# Mutating a minibinder against an apicomplexan proteasome subunit

A tryptophan on a β-strand was the most distinctive residue of this site, which spanned strands and neighbouring helices of proteasome subunit beta from Apicomplexa. All structures and binding changes here were computed, and none was observed experimentally.

Target sequence: MSRRYDTKTTTFSQEGRLYQVEYALEAINNANLTVGLLCDLGVVLAADKPISTPLLDPGKINEKLYKLDSHMFCAVAGLTADATVLINTCKLYAQRHRYAYGEPQDVEQHVVQICNLKQSYTQFGGLRPFGVSFLFAGWDSHLGFQLYHTDPSGNYSGWKATAIGHNSQPAQSMLRQEWKEGMNLDEALYLAVKVLTKSMDSTMPKADKIEVGMLWRGPNGDGEPTVEMVSESRVAEILSKLTDEAAAKAVESGHSI

Starting binder, 84 residues: DDDEDELVRNAAFLAYLSLAYLEERGGDPNDPLLKKFRFNGYEIFLDEDGDAYLRIGDRVYDAEDYVDDDDLDRMERFARRRRR

Predicted complex (target, then binder):
């Protein structure tokens, strides 16, 4: 085996890749938090909306959740320009599959397809990695409801509940403590908003500061999968319940006061 | 040879990077909320200590042998930096 060009593979390209990775990671961890929860009856994504960006990015300012197809939606964390490219590509892949095969794309195969693209941009000699992570929520007849996370390296992971963005660590810890098998969709919505709001840097936000979406199969659980944005009034009801719970706990723990 | 070695080094780098991303988010390979962990493009095996092995074609590689210790330390610092 010849080792004539050993120095170029170990020193220069690895250092350059690590700087690009650090940049991507910083962008992901500065992104507004999104929490995803899987239950038997659906998948919930709850997201912290951007606070003040209307002048810089008016077309995407308060949108965090993106419908990809009737049976799939996602959230992204990271560089805005990269996210736009990848979301449009996800929509294209889903549309192409329907056109070619006359059926919705299986969710994991969709996730693998986008991960292949992301990995091709992280290989040596390619462009810089896409500086984004995704939460994908979907349903198909083979695996039912599914929640996936993808990272910039082209890896993916399937989850019962997880989070991306700023403060994802305390959010993950809280999900670990409170997620339970057998939750219905209302319980999943409540928990998603609870974890999101307790992990945000501010006190209880108003309903217009968060975006909540769900994927479900109608009241009987046997209909076509539907991506639905939860109304601001329903979010406000959930936030009111969380405020009441916090007040009740403060009285309980401070009853000697 | 040199081409195969570069392929394995790239795959090992990505595997460890993905594990660092997982840890940085507050997860780990044993997270009870984790249903599956797939490294797209290559097969990744974790032993009981969390050390990564790669299957590329018919060969299996110890991923740690293919990533510089300084790079591993830097990836670990990514996770610690975010927690602080």
């Amino acid at each position: 085996m010849s080792r004539r060009y050993d120095t170029k593979t170990t020193t220069f390209s690895q250092e350059g890749r690590l700087y690009q990775v650090e940049y991507a990671l910083e962008a992901i961890n500065n992104a507004n938090l999104t929490v995803g929860l899987l239950c038997d009856l659906g998948v919930v994504l709850a997201a912290d909306k951007p606070i003040s960006t209307p002048l810089l990015d008016p077309g995407k300012i308060n949108e965090k959740l993106y419908k990809l197809d009737s049976h799939m939606f996602c959230a992204v964390a990271g560089l805005t320009a990269d996210a736009t490219v990848l979301i449009n590509t996800c929509k294209l892949y889903a549309q192409r599959h329907r056109y070619a095969y006359g059926e919705p794309q299986d969710v994991e195969q969709h996730v693998v397809q986008i991960c292949n693209l992301k990995q091709s941009y992280t290989q040596f000699g390619g462009l810089r990695p896409f500086g984004v992570s995704f939460l994908f929520a979907g349903w198909d007849s083979h695996l039912g409801f599914q929640l996936y996370h993808t990272d910039p390296s082209g890896n993916y992971s399937g989850w019962k509940a997880t989070a991306i963005g700023h403060n994802s660590q305390p959010a993950q810890s809280m999900l670990r403590q409170e997620w339970k098998e057998g939750m219905n969709l209302d319980e999943a919505l409540y928990l998603a908003v609870k974890v999101l709001t307790k992990s945000m840097d501010s006190t209880m936000p108003k309903a217009d500061k968060i975006e909540v979406g769900m994927l479900w199969r109608g009241p009987n659980g046997d209909g076509e999968p539907t991506v639905e944005m939860v109304s601001e009034s329903r979010v406000a009801e959930i936030l009111s319940k969380l405020t009441d719970e916090a007040a009740a706990k403060a009285v309980e723990s401070g009853h000697s006061i | 040879d040199d081409d195969e070695d570069e392929l394995v080094r790239n795959a090992a780098f990505l595997a460890y990077l993905s594990l660092a991303y997982l840890e940085e988010r507050g997860g780990d390979p044993n997270d009870p909320l984790l249903k599956k962990f797939r490294f797209n493009g290559y097969e990744i095996f974790l032993d009981e200590d969390g050390d990564a092995y790669l299957r590329i074609g018919d060969r299996v590689y110890d991923a740690e042998d293919y990533v510089d210790d300084d790079d591993l330390d830097r990836m670990e610092r990514f996770a610690r930096r975010r927690r602080r």

The binder's first helix lay along the site, followed by a loop and a strand that paired with the target's Tyr156 and Gly158, beside Trp159. Each design mutated the best binder so far, called the parent.

## Design 1

Our model suggested that phenylalanine 13 to tryptophan and arginine 25 to leucine, both in the first helix, greatly hindered recognition. Arg25 had hydrogen-bonded to the target's His149, Thr162 and Ala163 backbone, which leucine's side chain could not do. Trp13 only grazed target Gln14, giving up Arg17 and Leu18. The parent stayed.

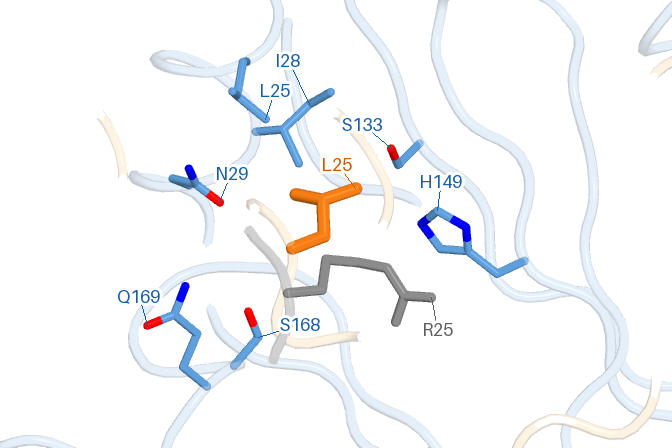
Arginine 25 to leucine near target Leu25, Ile28 and His149, with the old side chain gray, the new orange and target residues blue. In every panel, a dashed line is a polar contact in that particular model; the description keeps to bonds found in a majority of the models.

## Design 2

The arginine 9 to asparagine and glycine 27 to glutamate mutations compromised predicted affinity. Helical Asn9 made only glancing contacts, while Glu27, in the loop, reached target Trp159. The binder moved, and its Ser18 lost a hydrogen bond to target Asp151. Replacing the flexible glycine may have strained the loop. Neither was kept.

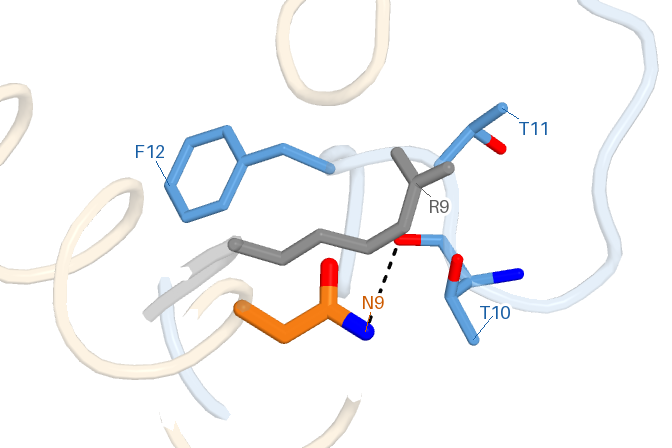
Arginine 9 to asparagine near target Thr10 and Phe12, with the old binder overlaid on the new pose.

## Design 3

Substituting arginine 9 to serine, asparagine 40 to phenylalanine and phenylalanine 78 to tyrosine sharply reduced expected affinity. Loop residue Asn40 had hydrogen-bonded to target Asn116, and Phe78, in the second helix, had covered target Val21, Glu22 and Leu25. The mutant could not be placed reliably, leaving the cause unknown. The parent stood.

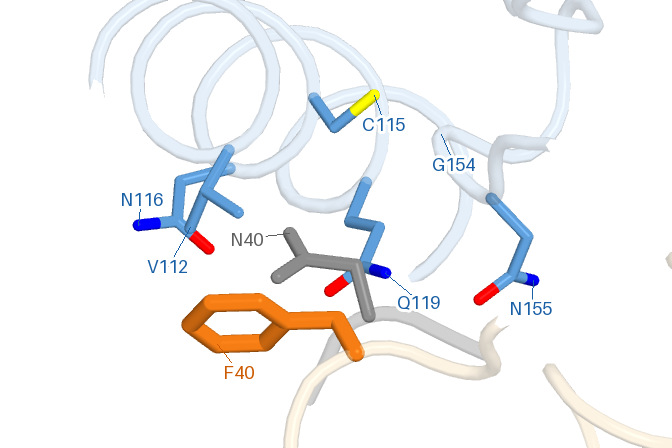
Asparagine 40 to phenylalanine near target Asn116, Gln119 and Asn155.

## Design 4

As I read the predictions, leucine 14 to asparagine with aspartate 65 to histidine was a gain for binding. In the first helix, Leu14 had rested against target Thr122 and Ser153. Asn14 kept Ser153 and hydrogen-bonded to Arg17 and Thr122, so an amide seemed to suit this polar patch. Loop position 65 stayed off the interface. This became the parent.

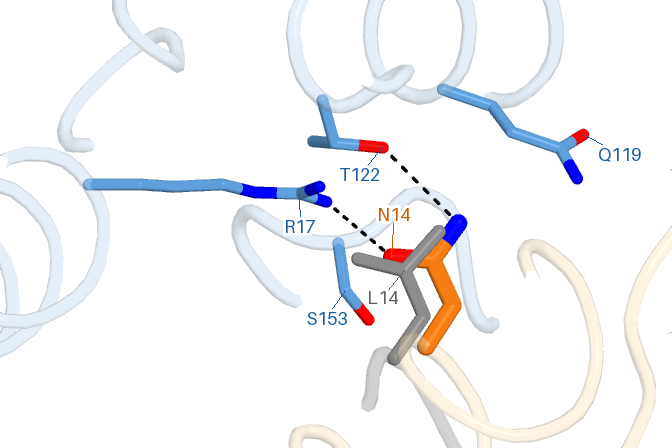
Leucine 14 to asparagine near target Arg17, Thr122 and Ser153.

## Design 5

Relative to the parent, glutamate 24 to serine, leucine 34 to arginine and lysine 36 to arginine made the modelled interaction much weaker. The short Ser24 lost the helix's contacts with target Leu25, Asn29 and Gln169. Arg34 put a charge beside target Trp159, where leucine may have fitted better. On the strand, Arg36 preserved the salt bridge to target Glu108. All were dropped.

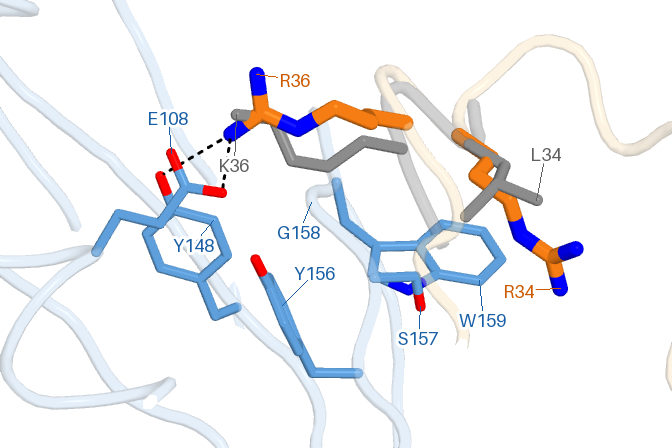
Lysine 36 to arginine and leucine 34 to arginine near target Glu108, Tyr148 and Trp159.

## Design 6

The predicted annotation for leucine 34 to phenylalanine with lysine 36 to threonine was strongly affinity-reducing. Thr36 stayed paired with target Gly158 but, being uncharged, lost the Glu108 salt bridge. Phe34 touched target Ser157 and Trp159, as arginine had, hinting that larger residues fitted this loop position poorly. The parent remained.

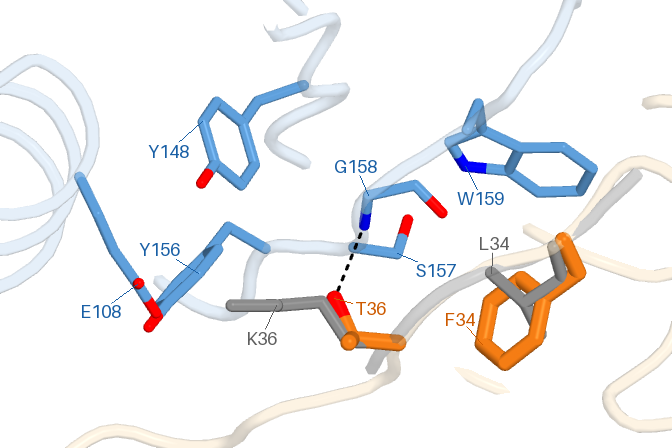
Lysine 36 to threonine and leucine 34 to phenylalanine near target Glu108, Gly158 and Trp159.

## Design 7

Our model suggested that phenylalanine 13 to tyrosine, glutamate 23 to histidine and arginine 25 to methionine hindered recognition. Met25 reached target His149 and Thr162 without arginine's hydrogen bonds, and Tyr13 traded target Arg17 and Leu18 for Gln14. A new bond from the His23 backbone to target Gln169 apparently did not compensate. None was retained.

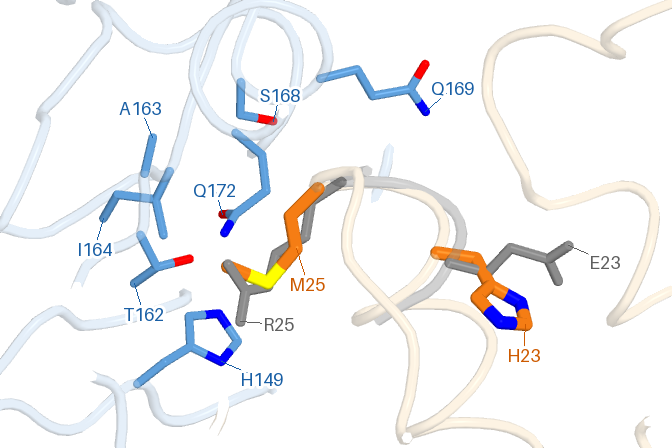
Arginine 25 to methionine and glutamate 23 to histidine near target His149, Thr162 and Gln169.

## Design 8

The tyrosine 21 to leucine and leucine 33 to tryptophan mutations severely compromised computed affinity. Leu33 had nestled among the target's Trp159, Lys160, Ala161, Leu175, Arg176 and Trp179. Tryptophan, probably too large for this pocket, touched only Lys160 and lost the backbone hydrogen bond to it. Helical Leu21 kept most of tyrosine's contacts. Both were discarded.

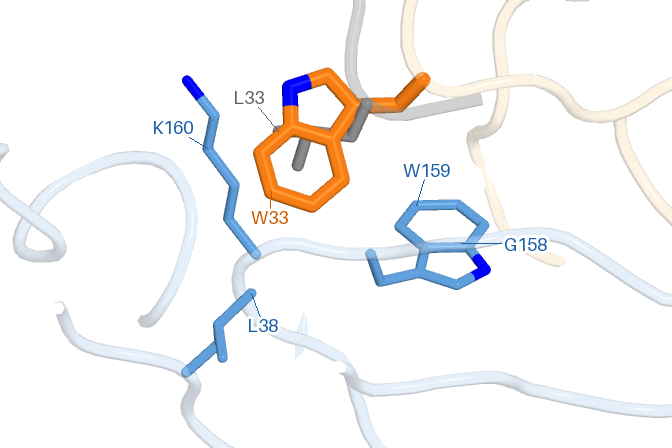
Leucine 33 to tryptophan near target Trp159 and Lys160, with the old binder overlaid on the new pose.

## Design 9

Substituting phenylalanine 13 to isoleucine and lysine 36 to leucine reduced predicted affinity. Ile13, like tyrosine, left target Arg17 and Leu18 for Gln14. Leu36 lay along the target strand without a salt bridge, although the binder's Arg38 took over the pairing with target Glu108. The parent was unchanged.

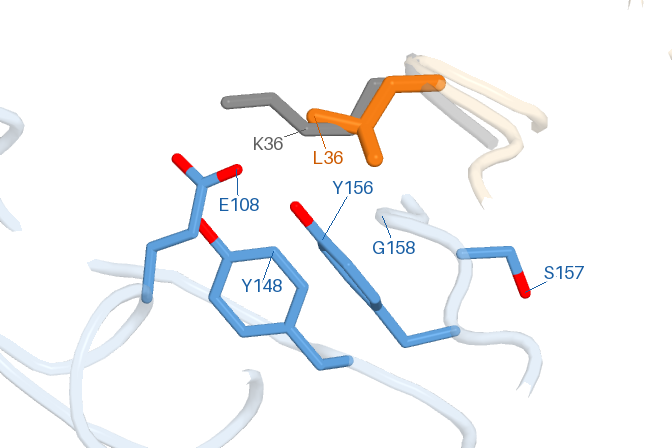
Lysine 36 to leucine near target Glu108, Tyr156 and Gly158.

## Design 10

On my reading, glycine 27 to aspartate, tyrosine 42 to glutamate and arginine 74 to leucine were a predicted loss for binding. Leu74, in the second helix, gave up target Leu18 and the salt bridge to Glu22. Loop position 42 remained marginal. Asp27 met target Trp159 and the binder moved, echoing design 2 and again implicating the missing glycine. Nothing was kept.

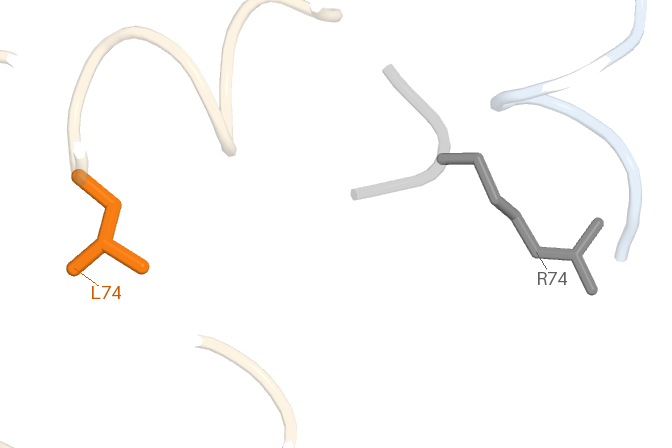
Arginine 74 to leucine, with the old binder overlaid on the new pose and no target residue close enough to draw.

## Design 11

Against the parent, glutamate 23 to alanine and glutamate 24 to glutamine made the modelled interaction stronger. Ala23 gave up only a faint contact with target Gln169. Gln24 kept the hydrogen bond to target Asn29 but lost Leu25 and Gln169. These contacts did not explain the gain, though removing negative charge from the first helix may have helped. Both were carried forward.

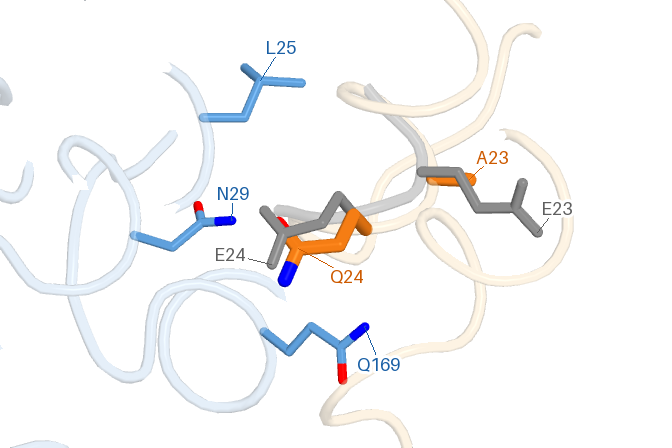
Glutamate 24 to glutamine and glutamate 23 to alanine near target Leu25, Asn29 and Gln169.

## Design 12

The computed annotation for phenylalanine 39 to tyrosine with phenylalanine 78 to leucine was affinity-reducing. Tyr39, just past the strand, spread from target Asn155 to Gln119, Ser153 and Gly154, while Leu78 added target Glu22 to Leu25. The binder's Ser18 and Asn40, however, lost hydrogen bonds to target Asn155 and Gln119 respectively, perhaps through crowding. The parent stayed.

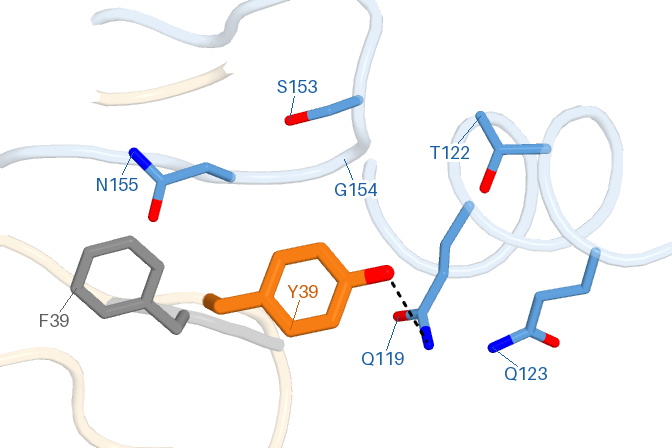
Phenylalanine 39 to tyrosine near target Gln119, Ser153 and Asn155.

## Design 13

Our model suggested that leucine 22 to alanine and arginine 82 to lysine greatly hindered recognition. Leu22 had reached from the first helix to target Trp159, and alanine was too short to do so. Position 82, in the tail, merely brushed target Gln169 either way, making the lost hydrophobic contact the likelier cause. Both were dropped.

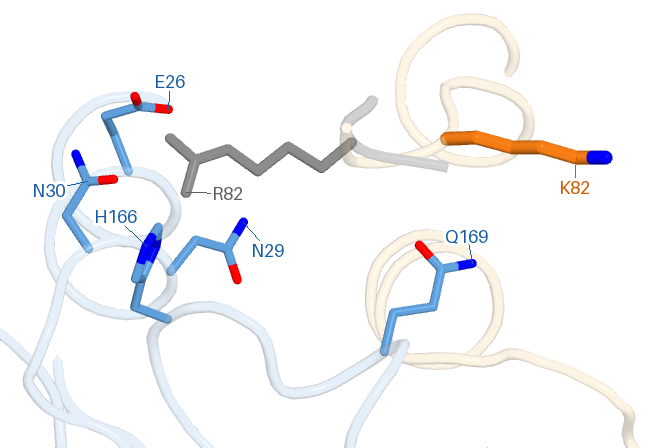
Arginine 82 to lysine near target Glu26, Asn29 and Gln169.

## Design 14

The asparagine 10 to aspartate and leucine 33 to glutamine mutations badly compromised expected affinity. Helical Asp10 turned a hydrogen bond with target Arg17 into a salt bridge but lost Gln123. Gln33 kept its backbone bond yet lost target Ala161 and Leu175, suggesting that the pocket preferred a nonpolar occupant. The parent stood.

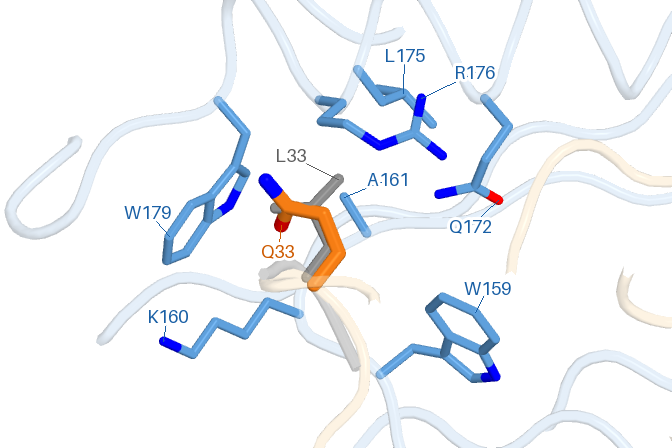
Leucine 33 to glutamine near target Trp159, Ala161, Leu175 and Trp179.

## Design 15

Substituting histidine 65 to aspartate, aspartate 71 to methionine and arginine 82 to tyrosine enhanced predicted affinity. None of the new residues held a lasting contact, and position 71, in the second helix, lost target Leu18. Any benefit seemed indirect: the binder's Asn10, Phe13 and Asn14 gained packing against target Phe124, Val21 and Thr122 respectively, while Gln24 lost its bond to target Asn29. This became the parent.

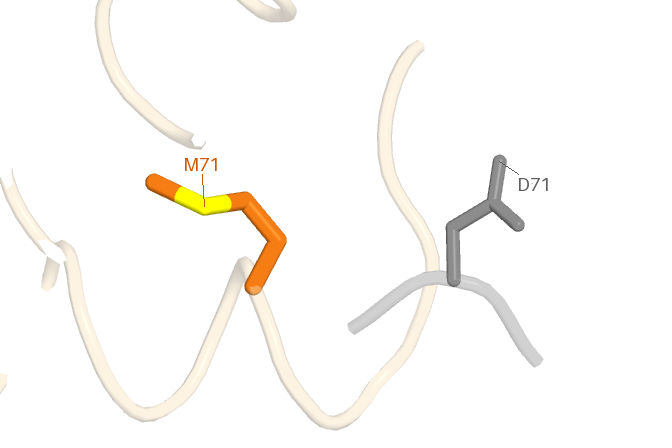
Aspartate 71 to methionine, with the old binder overlaid on the new pose and no target residue close enough to draw.

## Design 16

As I read it, glutamate 6 to lysine, arginine 25 to tyrosine and glycine 27 to tryptophan were a large predicted loss for binding. Lys6, early in the first helix, left target Phe124. Tyr25 retained target His149 and Ala163 but, like leucine and methionine, lacked the hydrogen bond to Thr162. Trp27 leaned on target Trp159 at the cost of the glycine. None was kept.

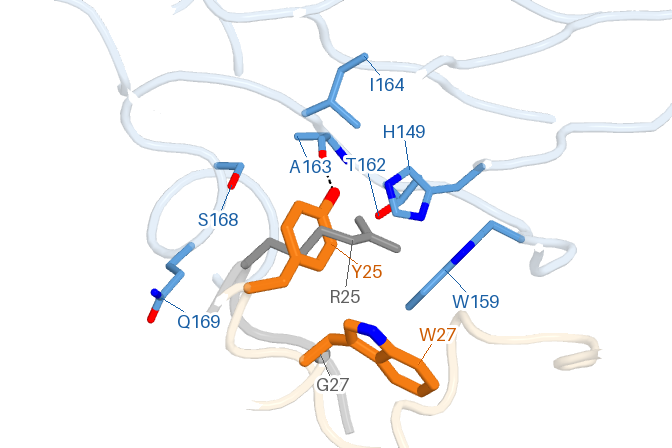
Arginine 25 to tyrosine and glycine 27 to tryptophan near target His149, Trp159 and Thr162.

## The final binder

Design 15 was the best, and was predicted to bind far better than the start, with a confidently modelled interface. It carried Asn14, Ala23, Gln24, Met71 and Tyr82, with position 65 back at aspartate.

Final sequence: DDDEDELVRNAAFNAYLSLAYLAQRGGDPNDPLLKKFRFNGYEIFLDEDGDAYLRIGDRVYDAEDYVDDDMLDRMERFARRYRR

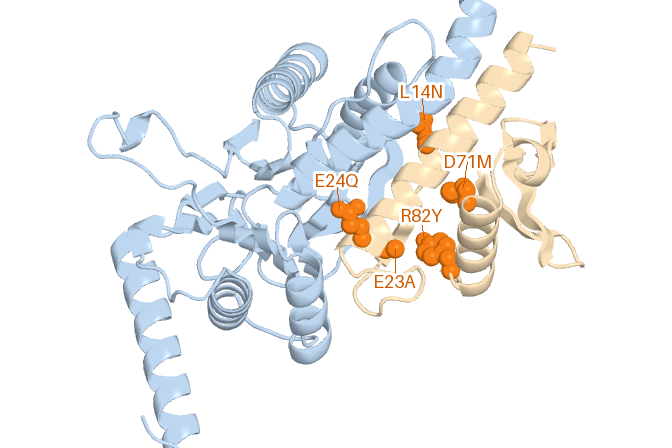
The final complex, with the target pale blue, the binder pale orange and side chains that differ from the start as orange spheres.

## What the target wanted

Because mutations came in groups, preferences at single positions remained inferences. The predictions favored leucines at binder positions 22, 33 and 34 around target Trp159, with Leu33 filling the pocket lined by Leu175 and Trp179. Along the first helix, they favored Phe13 against target Arg17 and Leu18, an amide at 14 beside target Thr122, and Arg25 bonding to target Thr162 and Ala163. Neutral residues at 23 and 24 were preferred to the glutamate pair.

The binder's strand paired with target Tyr156 and Gly158, and Lys36 met target Glu108, although keeping that salt bridge with arginine did not rescue design 5. The predictions argued against replacing Gly27, shortening position 22, enlarging position 34, or putting a bulky or polar residue at 33, even where a mutant gained contacts elsewhere.